The binder covered a mixed surface of helices and loops on the target, a DUF6197 family protein from Devosiaceae. The helices presented acidic, basic and aromatic side chains, and the neighboring loops added further tyrosines, charges and glycines.

Target sequence: MMATVRENLIAAKALIDTPEKWGKGAYEPSPGCFCILGALFEASGRQTAYGAPYDAIERQLPWGNKSGIVKFNDAPETTHADIMALFDRAIAAQVEA

The binder was an antibody Fv with a heavy chain (HC) and a light chain (LC), each numbered sequentially.

Starting sequences: VH: QVQLVQSGAEVKKPGASVKVSCKASGYNFKYEISGWFRQAPGQGLEWIGDIFAKYRNTNYNEIFKGKATMTADTSTNTAYMELSSLRSEDTAVYYCSRINHGGIADYWGQGTLVTVSS VL: DIQMTQRPDSLSASVGDRVTMSCKSSQSLDNPNGGDSNLTWYQQKPGQPPKLLIYWADERYSGVPDRFSGSGSGTDFTFTISSLQPEDIATYYCQNNYRGIYTFGQGTKVEIK

Structure prediction before any mutation:
């Protein structure tokens, strides 16, 4: 069975579900610590950070922020809670078949 | 302090292969993406592909699939790009770069001229 | 793939002139929530590798003089040199990274009259 978009988002969120596992500036800024793209990459089985899970996250970025995913992740004001809320919105937006 | 030093110029005959190296220093090569680009004489820039050094995961421009092969050696902080079945239109300067996680090539190697002549 | 078209192909200007060039993409580079575009500008002097100047359409890279600026969104982008200097003789390239695919414009060559 191929993982759904929702399942991939949940897996990526779990990889960064504490502040210590989330970081800025690189896919994996330190061992076991990921930015959003790093988490998506890991959850894909290290195939790609892009695709439907990426698109689902991008659609949930806050309006008025001059950001793509990377710019949002790396912004000094962005907190771990902001990242978790972003994933929660993207997961909630998925329709299960 | 960030440095990317490429191997020297190569002259090849059609049908041969060439392997260009790119040694990185001044940053954490293992956790960064290395990109490869080329520029034919008098022409613009063309993306060949990139590689995430830690996992050796590669992305190729479609026109270079089967033509280019990228590898990385994290023990020597060196990225490699090999071109096979060389033709005269492969004559170009080949560049490596560091690509940050936003897809921006912020540091470039000095370039390697590959000349393919019959 | 997204195609990038730069205009003009070349231009000549005097030292001190304001120089403007454009880059047009075949489809919008904006993210769906109205954020910055994945549009980058490089400078390449003869015999040298490209040098990053501007990213995300309008963000100046560290150490880049403030006479260089970028603007635009959607499909239409502009790069400006507010007061051309002799050392600015180069070819300028726009580039996008859209979903991991890198595409360059053909370049705009800038010369001094």
């Amino acid at each position: 069975m191929m993982a759904t978009v929702r399942e991939n988002l949940i897996a990526a969120k779990a990889l960064i579900d504490t502040p210590e596992k989330w970081g800025k500036g690189a896919y994996e800024p330190s061992p076991g610590c990921f930015c959003i793209l790093g988490a998506l990459f890991e959850a894909s089985g290290r195939q790609t950070a892009y695709g439907a899970p990426y698109d689902a996250i991008e659609r949930q970025l806050p309006w008025g922020n001059k950001s793509g995913i990377v710019k949002f992740n790396d912004a000094p004001e962005t907190t771990h809670a902001d990242i978790m809320a972003l994933f929660d919105r993207a997961i909630a937006a998925q329709v299960e078949a | 302090q960030v440095q990317l030093v490429q191997s020297g110029a190569e002259v090849k005959k059609p049908g041969a292969s060439v392997k260009v190296s790119c040694k990185a220093s001044g940053y954490n090569f293992k956790y960064e993406i290395s990109g490869w680009f080329r520029q034919a004489p008098g022409q613009g820039l063309e993306w060949i592909g990139d590689i995430f050094a830690k996992y050796r995961n590669t992305n190729y421009n479609e026109i270079f699939k089967g033509k280019a092969t990228m590898t990385a050696d994290t023990s020597t902080n060196t990225a490699y790009m090999e071109l096979s079945s060389l033709r005269s239109e492969d004559t170009a300067v080949y560049y490596c770069s560091r690509i940050n996680h936003g897809g921006i090539a912020d540091y470039w190697g000095q370039g390697t001229l590959v000349t393919v002549s019959s | 793939d997204i195609q990038m078209t730069q205009r003009p192909d070349s231009l000549s200007a005097s030292v001190g002139d304001r120089v403007t060039m454009s880059c047009k993409s075949s489809q919008s580079l904006d993210n769906p929530n109205g954020g910055d575009s994945n549009l980058t500008w490089y400078q390449q002097k003869p015999g040298q590798p490209p040098k990053l100047l501007i990213y995300w359409a309008d963000e100046r890279y560290s150490g880049v003089p403030d006479r260089f600026s970028g603007s635009g969104s959607g499909t239409d982008f502009t790069f400006t040199i507010s007061s051309l200097q002799p050392e600015d003789i180069a070819t300028y390239y726009c580039q996008n990274n859209y979903r991991g695919i890198y595409t360059f414009g053909q370049g705009t060559k800038v010369e001094i009259k």

Every structure and binding outcome here came from prediction, and nothing was measured. The starting Fv had no reliably placed pose and served as the first running best. Below, binder residues carry HC or LC, and all others belong to the target.

## Design 1: LC position 99

LC Arg99Tyr, in CDR-L3, was inferior to the start by the score and was dropped. It traded a flexible positive side chain for a neutral ring. Neither version had a dependable pose, so contacts could not explain the difference.

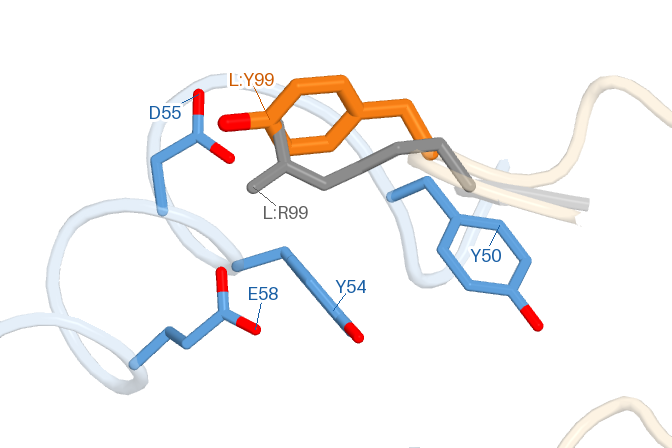
LC Arg99Tyr is shown with Tyr50, Tyr54, Asp55 and Glu58, with the old side chain gray, the new one orange and target residues blue. Here and below, any dashes link polar atoms that lie close in one sampled model; the text follows the consensus of the predictions, so the two can differ.

## Design 2: LC position 31

LC Asn31Thr, in CDR-L1, was superior by the score and became the running best. A defined pose emerged, with the threonine grazing Glu58, Ser67 and Gly68. Such light contact hardly explained the gain, though the branched side chain may have steadied the loop.

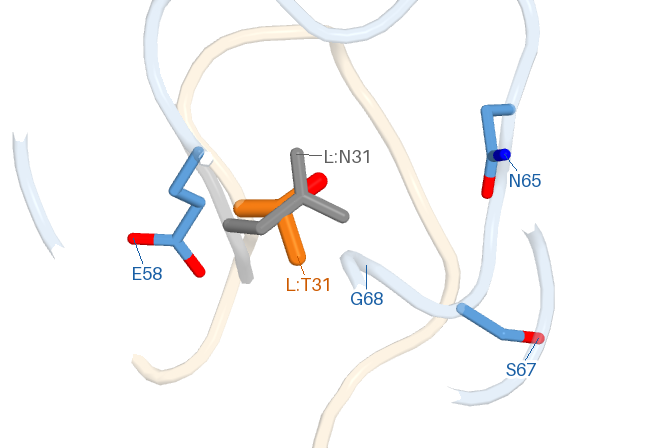
LC Asn31Thr is shown with Glu58, Asn65, Ser67 and Gly68.

## Design 3: HC position 55

The score rated HC Tyr55Ser, in CDR-H2, far inferior to the running best. The tyrosine had lain against Phe41 and Arg46 and hydrogen-bonded to Glu28. With serine the pose became uncertain, probably because it kept a hydroxyl but lacked the ring's reach and packing surface.

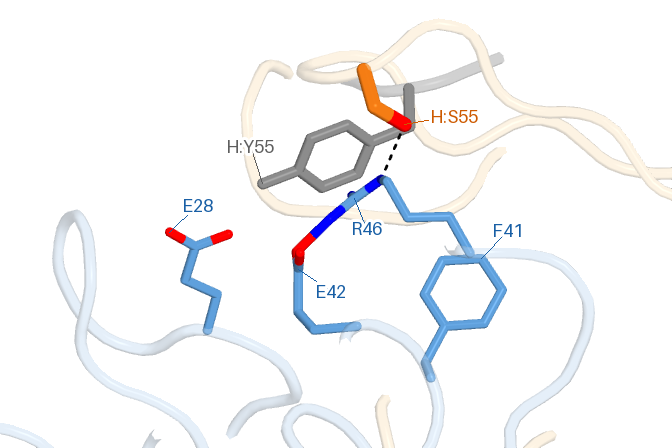
HC Tyr55Ser is shown with Glu28, Phe41, Glu42 and Arg46.

## Design 4: LC position 35

LC Gly35Ser, in CDR-L1, proved far inferior by the score. The glycine had only brushed Asn65, Lys66 and Ser67, yet replacing it left no reliable pose. The loop may have needed glycine's backbone freedom, or lacked room for a side chain.

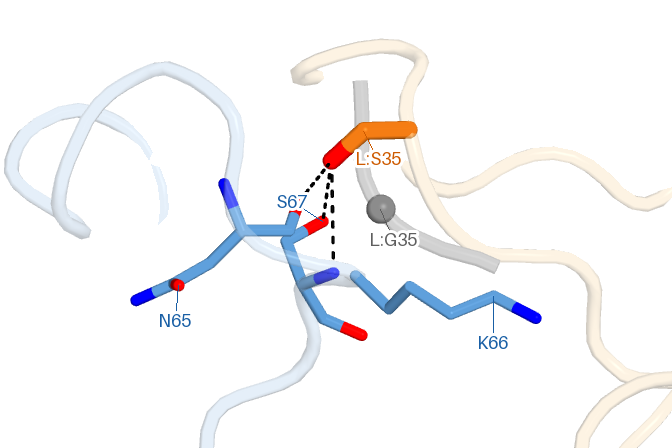
LC Gly35Ser is shown with Asn65, Lys66 and Ser67.

## Design 5: HC 55, LC 37 and LC 97

Together, HC Tyr55Glu, LC Ser37Thr and LC Asn97Tyr were far inferior by the score. The complex was no longer placed with confidence. LC Ser37 and LC Asn97 had made only marginal contact, with Lys66 and Tyr50 respectively. Replacing the HC Tyr55 ring with an acid near Glu28 was the likeliest cause, although it was not isolated.

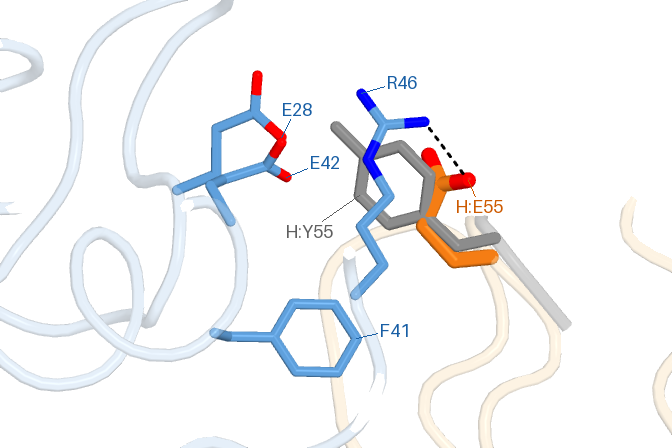
HC Tyr55Glu is shown with Glu28, Phe41, Glu42 and Arg46.

## Design 6: LC position 56

With LC Trp56Glu, in CDR-L2, the design was far inferior by the score. The tryptophan had rested against Lys71, and glutamate gave no settled pose. Although an acid could in principle pair with lysine, a broad ring against its aliphatic stem apparently mattered more.

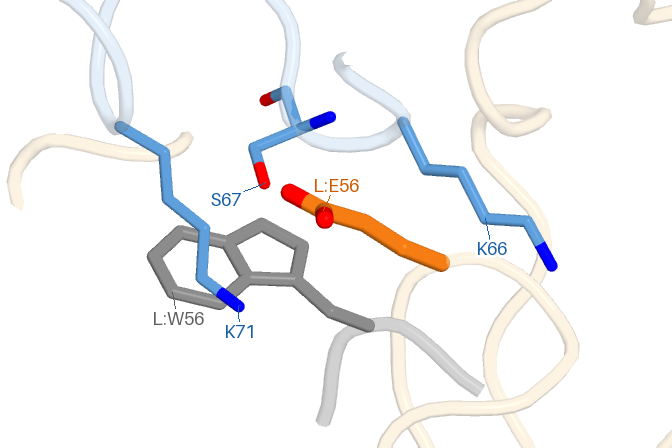
LC Trp56Glu is shown with Lys66, Ser67 and Lys71.

## Design 7: HC position 31

HC Tyr31Gly, in CDR-H1, was far superior by the score and took over as the running best. The tyrosine had packed against Glu28, whereas glycine just reached Tyr27. HC Tyr55 lost its hydrogen bond to Glu28 but gained packing with Glu42, LC Trp56 met Val70, and LC Asn97 hydrogen-bonded to Tyr50. Removing the ring may have let the whole Fv settle differently.

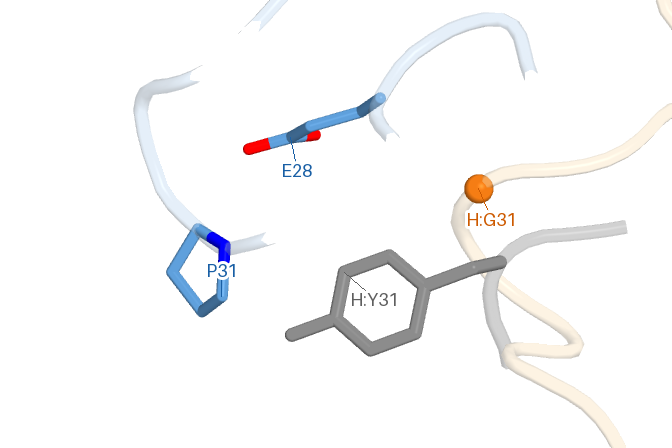
HC Tyr31Gly is shown with Glu28 and Pro31.

## Design 8: LC position 32

By the score, LC Pro32Ile, in CDR-L1, was inferior and was not kept. Proline had contacted only Glu58. Isoleucine spread across Asp55, Glu58 and Arg59, and its backbone hydrogen-bonded to Glu58. HC Tyr55 regained its bond to Glu28 and HC His101 bonded to the Gly25 backbone, but the HC Tyr55–Glu42 packing and LC Asn97–Tyr50 bond disappeared. Those losses may have outweighed the richer local contact.

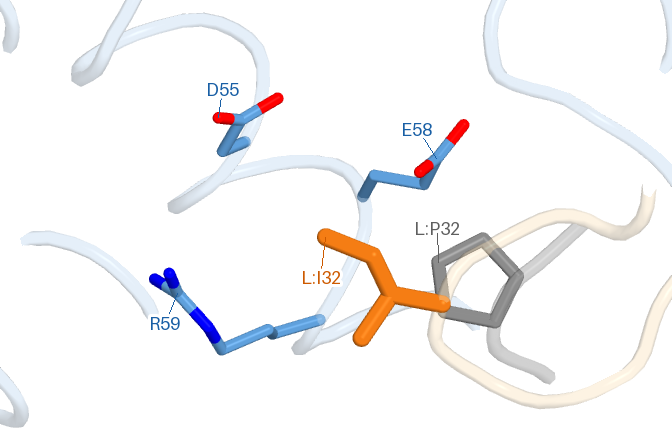
LC Pro32Ile is shown with Asp55, Glu58 and Arg59.

## Design 9: HC 28, HC 52 and LC 36

The combination of HC Asn28Tyr, HC Phe52Leu and LC Asp36Glu came out far inferior by the score. HC Tyr28 extended a faint contact with Glu28 into packing that included Ser30 and Pro31. LC Glu36 kept the Lys71 salt bridge, adding packing there and a backbone bond to Lys66, while LC Arg99 gained Tyr54 and Glu58. However, HC Leu52 held only Phe41, where phenylalanine had also reached Tyr27, and the LC Asn97–Tyr50 bond was lost. The missing aromatic contact was a plausible but unproven cause.

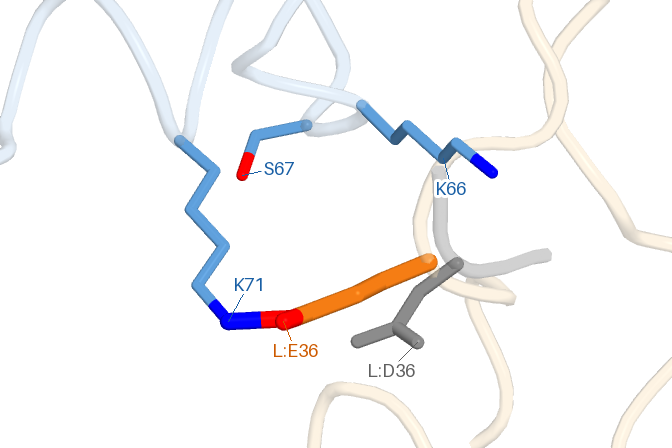
LC Asp36Glu is shown with Lys66, Ser67 and Lys71.

## Design 10: HC 31, HC 57 and LC 32

HC Gly31Tyr, HC Asn57Ala and LC Pro32Ile were jointly superior by the score, and all three entered the running best. The restored HC Tyr31 packed against Glu28 again. In CDR-H2, HC Ala57 sat against Phe41, whereas asparagine had contacted Arg46 and Gln47. LC Ile32 repeated its contacts from design 8, and LC Arg99 gained Tyr54 packing and a Glu58 salt bridge. Hydrogen bonds from LC Asn33 to the Glu58 backbone and from LC Asn97 to Tyr50 were lost.

Both the tyrosine and the isoleucine had fared worse in earlier comparisons, so their value seemed to depend on context. A small nonpolar residue beside Phe41 may have helped, but the alanine was never tested alone.

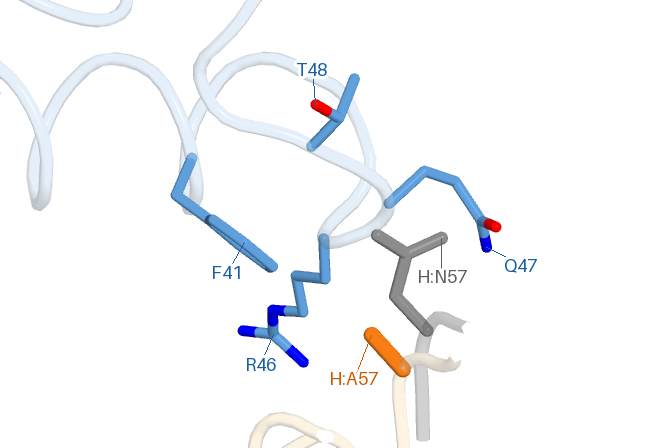
HC Asn57Ala is shown with Phe41, Arg46, Gln47 and Thr48.

## Design 11: LC 32, 99 and 100

LC Ile32Leu, LC Arg99Met and LC Gly100Ser gave a design far inferior by the score. Leucine preserved the isoleucine's contacts, serine pressed more closely on Tyr50, and CDR-L1 gained contacts with Ser67. Methionine still lay against Tyr50 and Tyr54 but could not form arginine's salt bridges to Asp55 and Glu58. That lost charge pairing was the most evident suspect among the three changes.

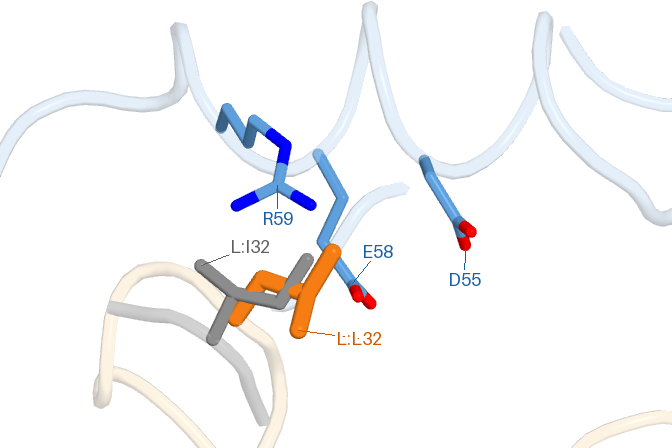
LC Ile32Leu is shown with Asp55, Glu58 and Arg59.

## Design 12: LC 31, 32 and 100

The score placed LC Thr31Tyr, LC Ile32Lys and LC Gly100Leu, made together, as far inferior. LC Tyr31 contacted Gly68 instead of Glu58, and LC Lys32 exchanged broad helix packing and a backbone bond for a salt bridge to Asp55. LC Leu100 packed against Tyr50, which LC Arg99 no longer did. Farther away, the HC Tyr55–Arg46 and HC Ala57–Phe41 contacts vanished, suggesting that the added bulk shifted the Fv.

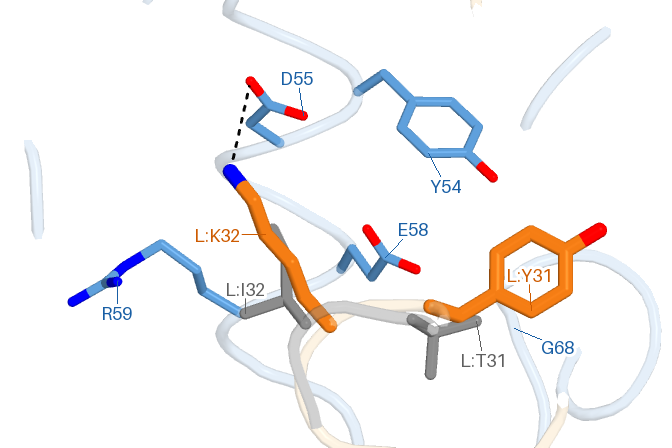
LC Ile32Lys and LC Thr31Tyr are shown with Tyr54, Asp55, Glu58, Arg59 and Gly68.

## Design 13: HC position 101

HC His101Lys, in CDR-H3, was far inferior by the score. Histidine had nestled among Gly25, Ala26, Tyr27, Val70 and Asp74, hydrogen-bonding to the Gly25 backbone and to Asp74. Lysine left the pose unresolved. Its charge might have suited Asp74, but a flexible chain probably could not replace a compact ring that bonded to both sides.

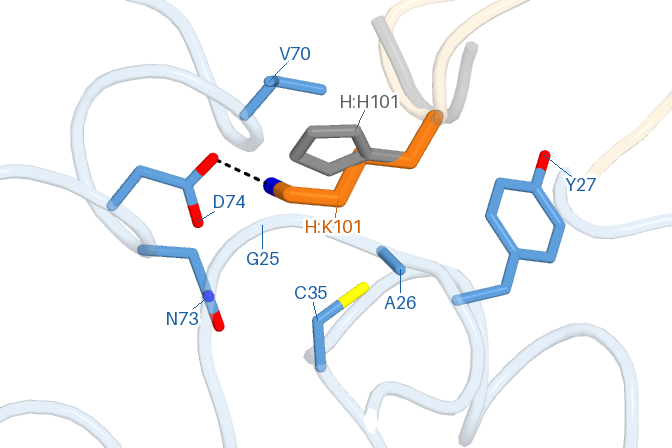
HC His101Lys is shown with Gly25, Ala26, Tyr27, Val70 and Asp74.

## Design 14: HC position 55

For HC Tyr55Asp, the score was far inferior to that of the running best. The tyrosine had packed against Phe41, Glu42 and Arg46, with its hydrogen bond now going to Glu42. Aspartate yielded no trustworthy pose. Like serine and glutamate, it lacked the ring, and its charge may also have repelled Glu42.

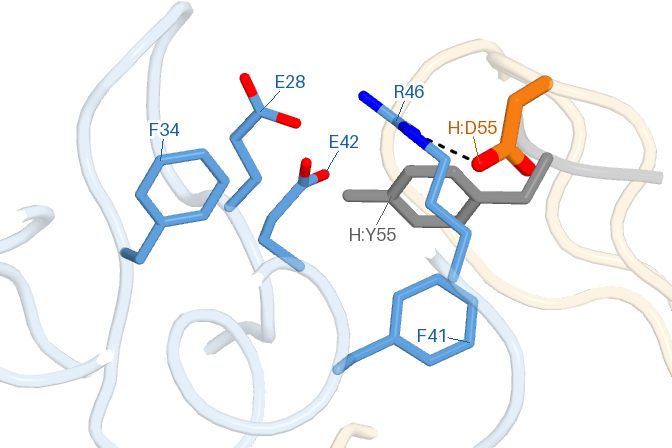
HC Tyr55Asp is shown with Glu28, Phe41, Glu42 and Arg46.

## Design 15: HC 52, HC 101 and LC 33

Combining HC Phe52Tyr, HC His101Trp and LC Asn33Asp was far inferior by the score. No clear pose remained. Tryptophan may have overfilled the histidine's site, and tyrosine added a hydroxyl where phenylalanine had met Tyr27 and Phe41. Aspartate put a negative charge where asparagine had skimmed Glu58, Leu61, Pro62 and Ser67. Their effects could not be separated.

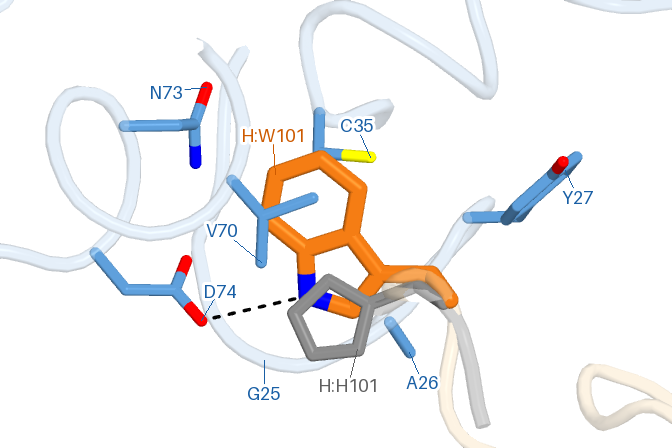
HC His101Trp is shown with Gly25, Ala26, Tyr27, Val70 and Asp74.

## Design 16: LC position 97

LC Asn97Asp, in CDR-L3, was roughly level by the score, and the running best stood. Both residues only grazed Tyr50. LC Trp56 gained Ser67, while LC Ile32 lost its Glu58 contacts and LC Asp36 its Lys71 salt bridge, suggesting that these interactions were not indispensable.

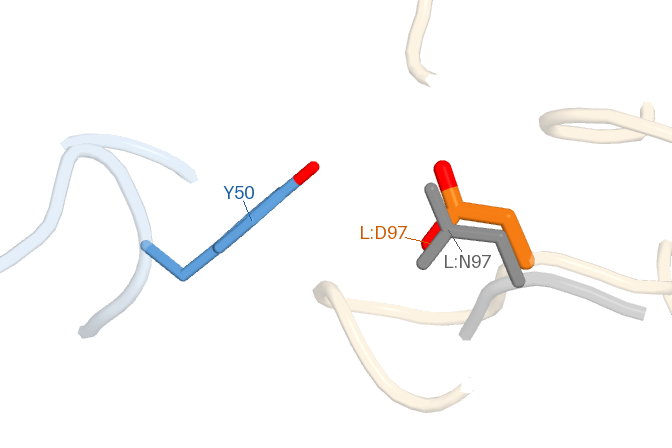
LC Asn97Asp is shown with Tyr50.

## Design 17: HC position 54

HC Lys54His, in CDR-H2, turned out far inferior by the score. Lysine had formed a salt bridge with Glu28, but the shorter, mostly neutral histidine made no lasting target contact. Neighboring HC Tyr55 also left Glu42 and bonded to Glu28 instead. A long positive side chain therefore seemed to help position this loop.

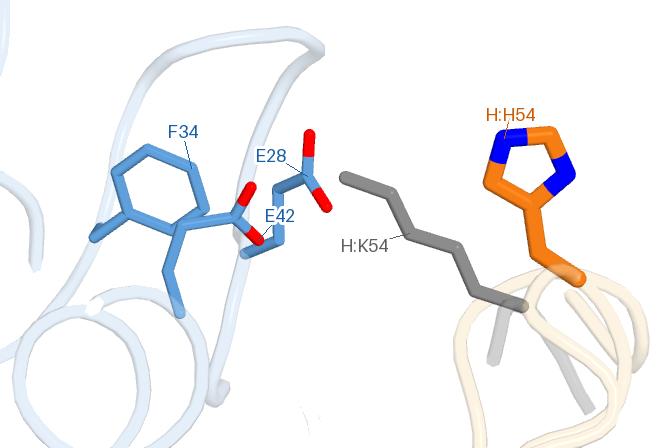
HC Lys54His is shown with Glu28, Phe34 and Glu42.

## The best design and the target's preferences

Design 10 was the best overall, far superior to the start by the score and with a confidently predicted interface. It carried LC Asn31Thr, LC Pro32Ile and HC Asn57Ala, with HC position 31 back at tyrosine.

Final sequences: VH: QVQLVQSGAEVKKPGASVKVSCKASGYNFKYEISGWFRQAPGQGLEWIGDIFAKYRATNYNEIFKGKATMTADTSTNTAYMELSSLRSEDTAVYYCSRINHGGIADYWGQGTLVTVSS VL: DIQMTQRPDSLSASVGDRVTMSCKSSQSLDTINGGDSNLTWYQQKPGQPPKLLIYWADERYSGVPDRFSGSGSGTDFTFTISSLQPEDIATYYCQNNYRGIYTFGQGTKVEIK

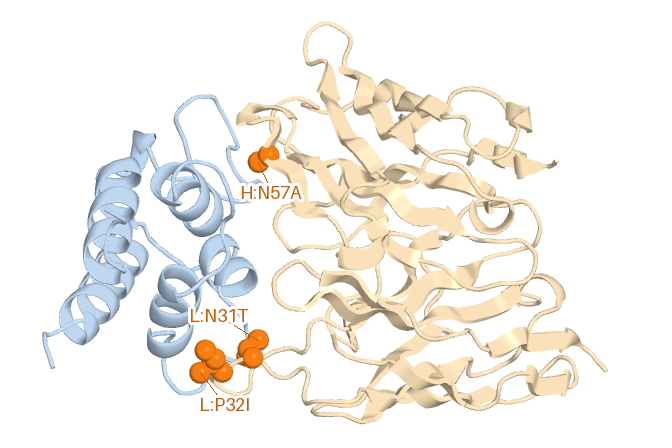
The whole final complex is shown with the target pale blue, the binder pale orange and side chains differing from the start as orange spheres.

On the heavy chain, the predictions favored an aromatic ring at HC 55 against Phe41, Glu42 and Arg46, a compact hydrogen-bonding histidine at HC 101 between Gly25 and Asp74, and lysine at HC 54 for Glu28. With less direct evidence, they favored phenylalanine at HC 52 against Tyr27 and Phe41, and alanine at HC 57.

On the light chain, they favored tryptophan at LC 56 against Lys71, threonine at LC 31, glycine at LC 35, and probably arginine at LC 99 for Asp55 and Glu58. Isoleucine at LC 32 and tyrosine at HC 31 were favored only in combination with the HC 57 alanine.

The changes to avoid, by these predictions, were small or acidic replacements for the interface rings, loss of the positive charges facing target acids, and probably extra bulk in CDR-L1. Added local contacts often failed to improve a design when others were lost elsewhere.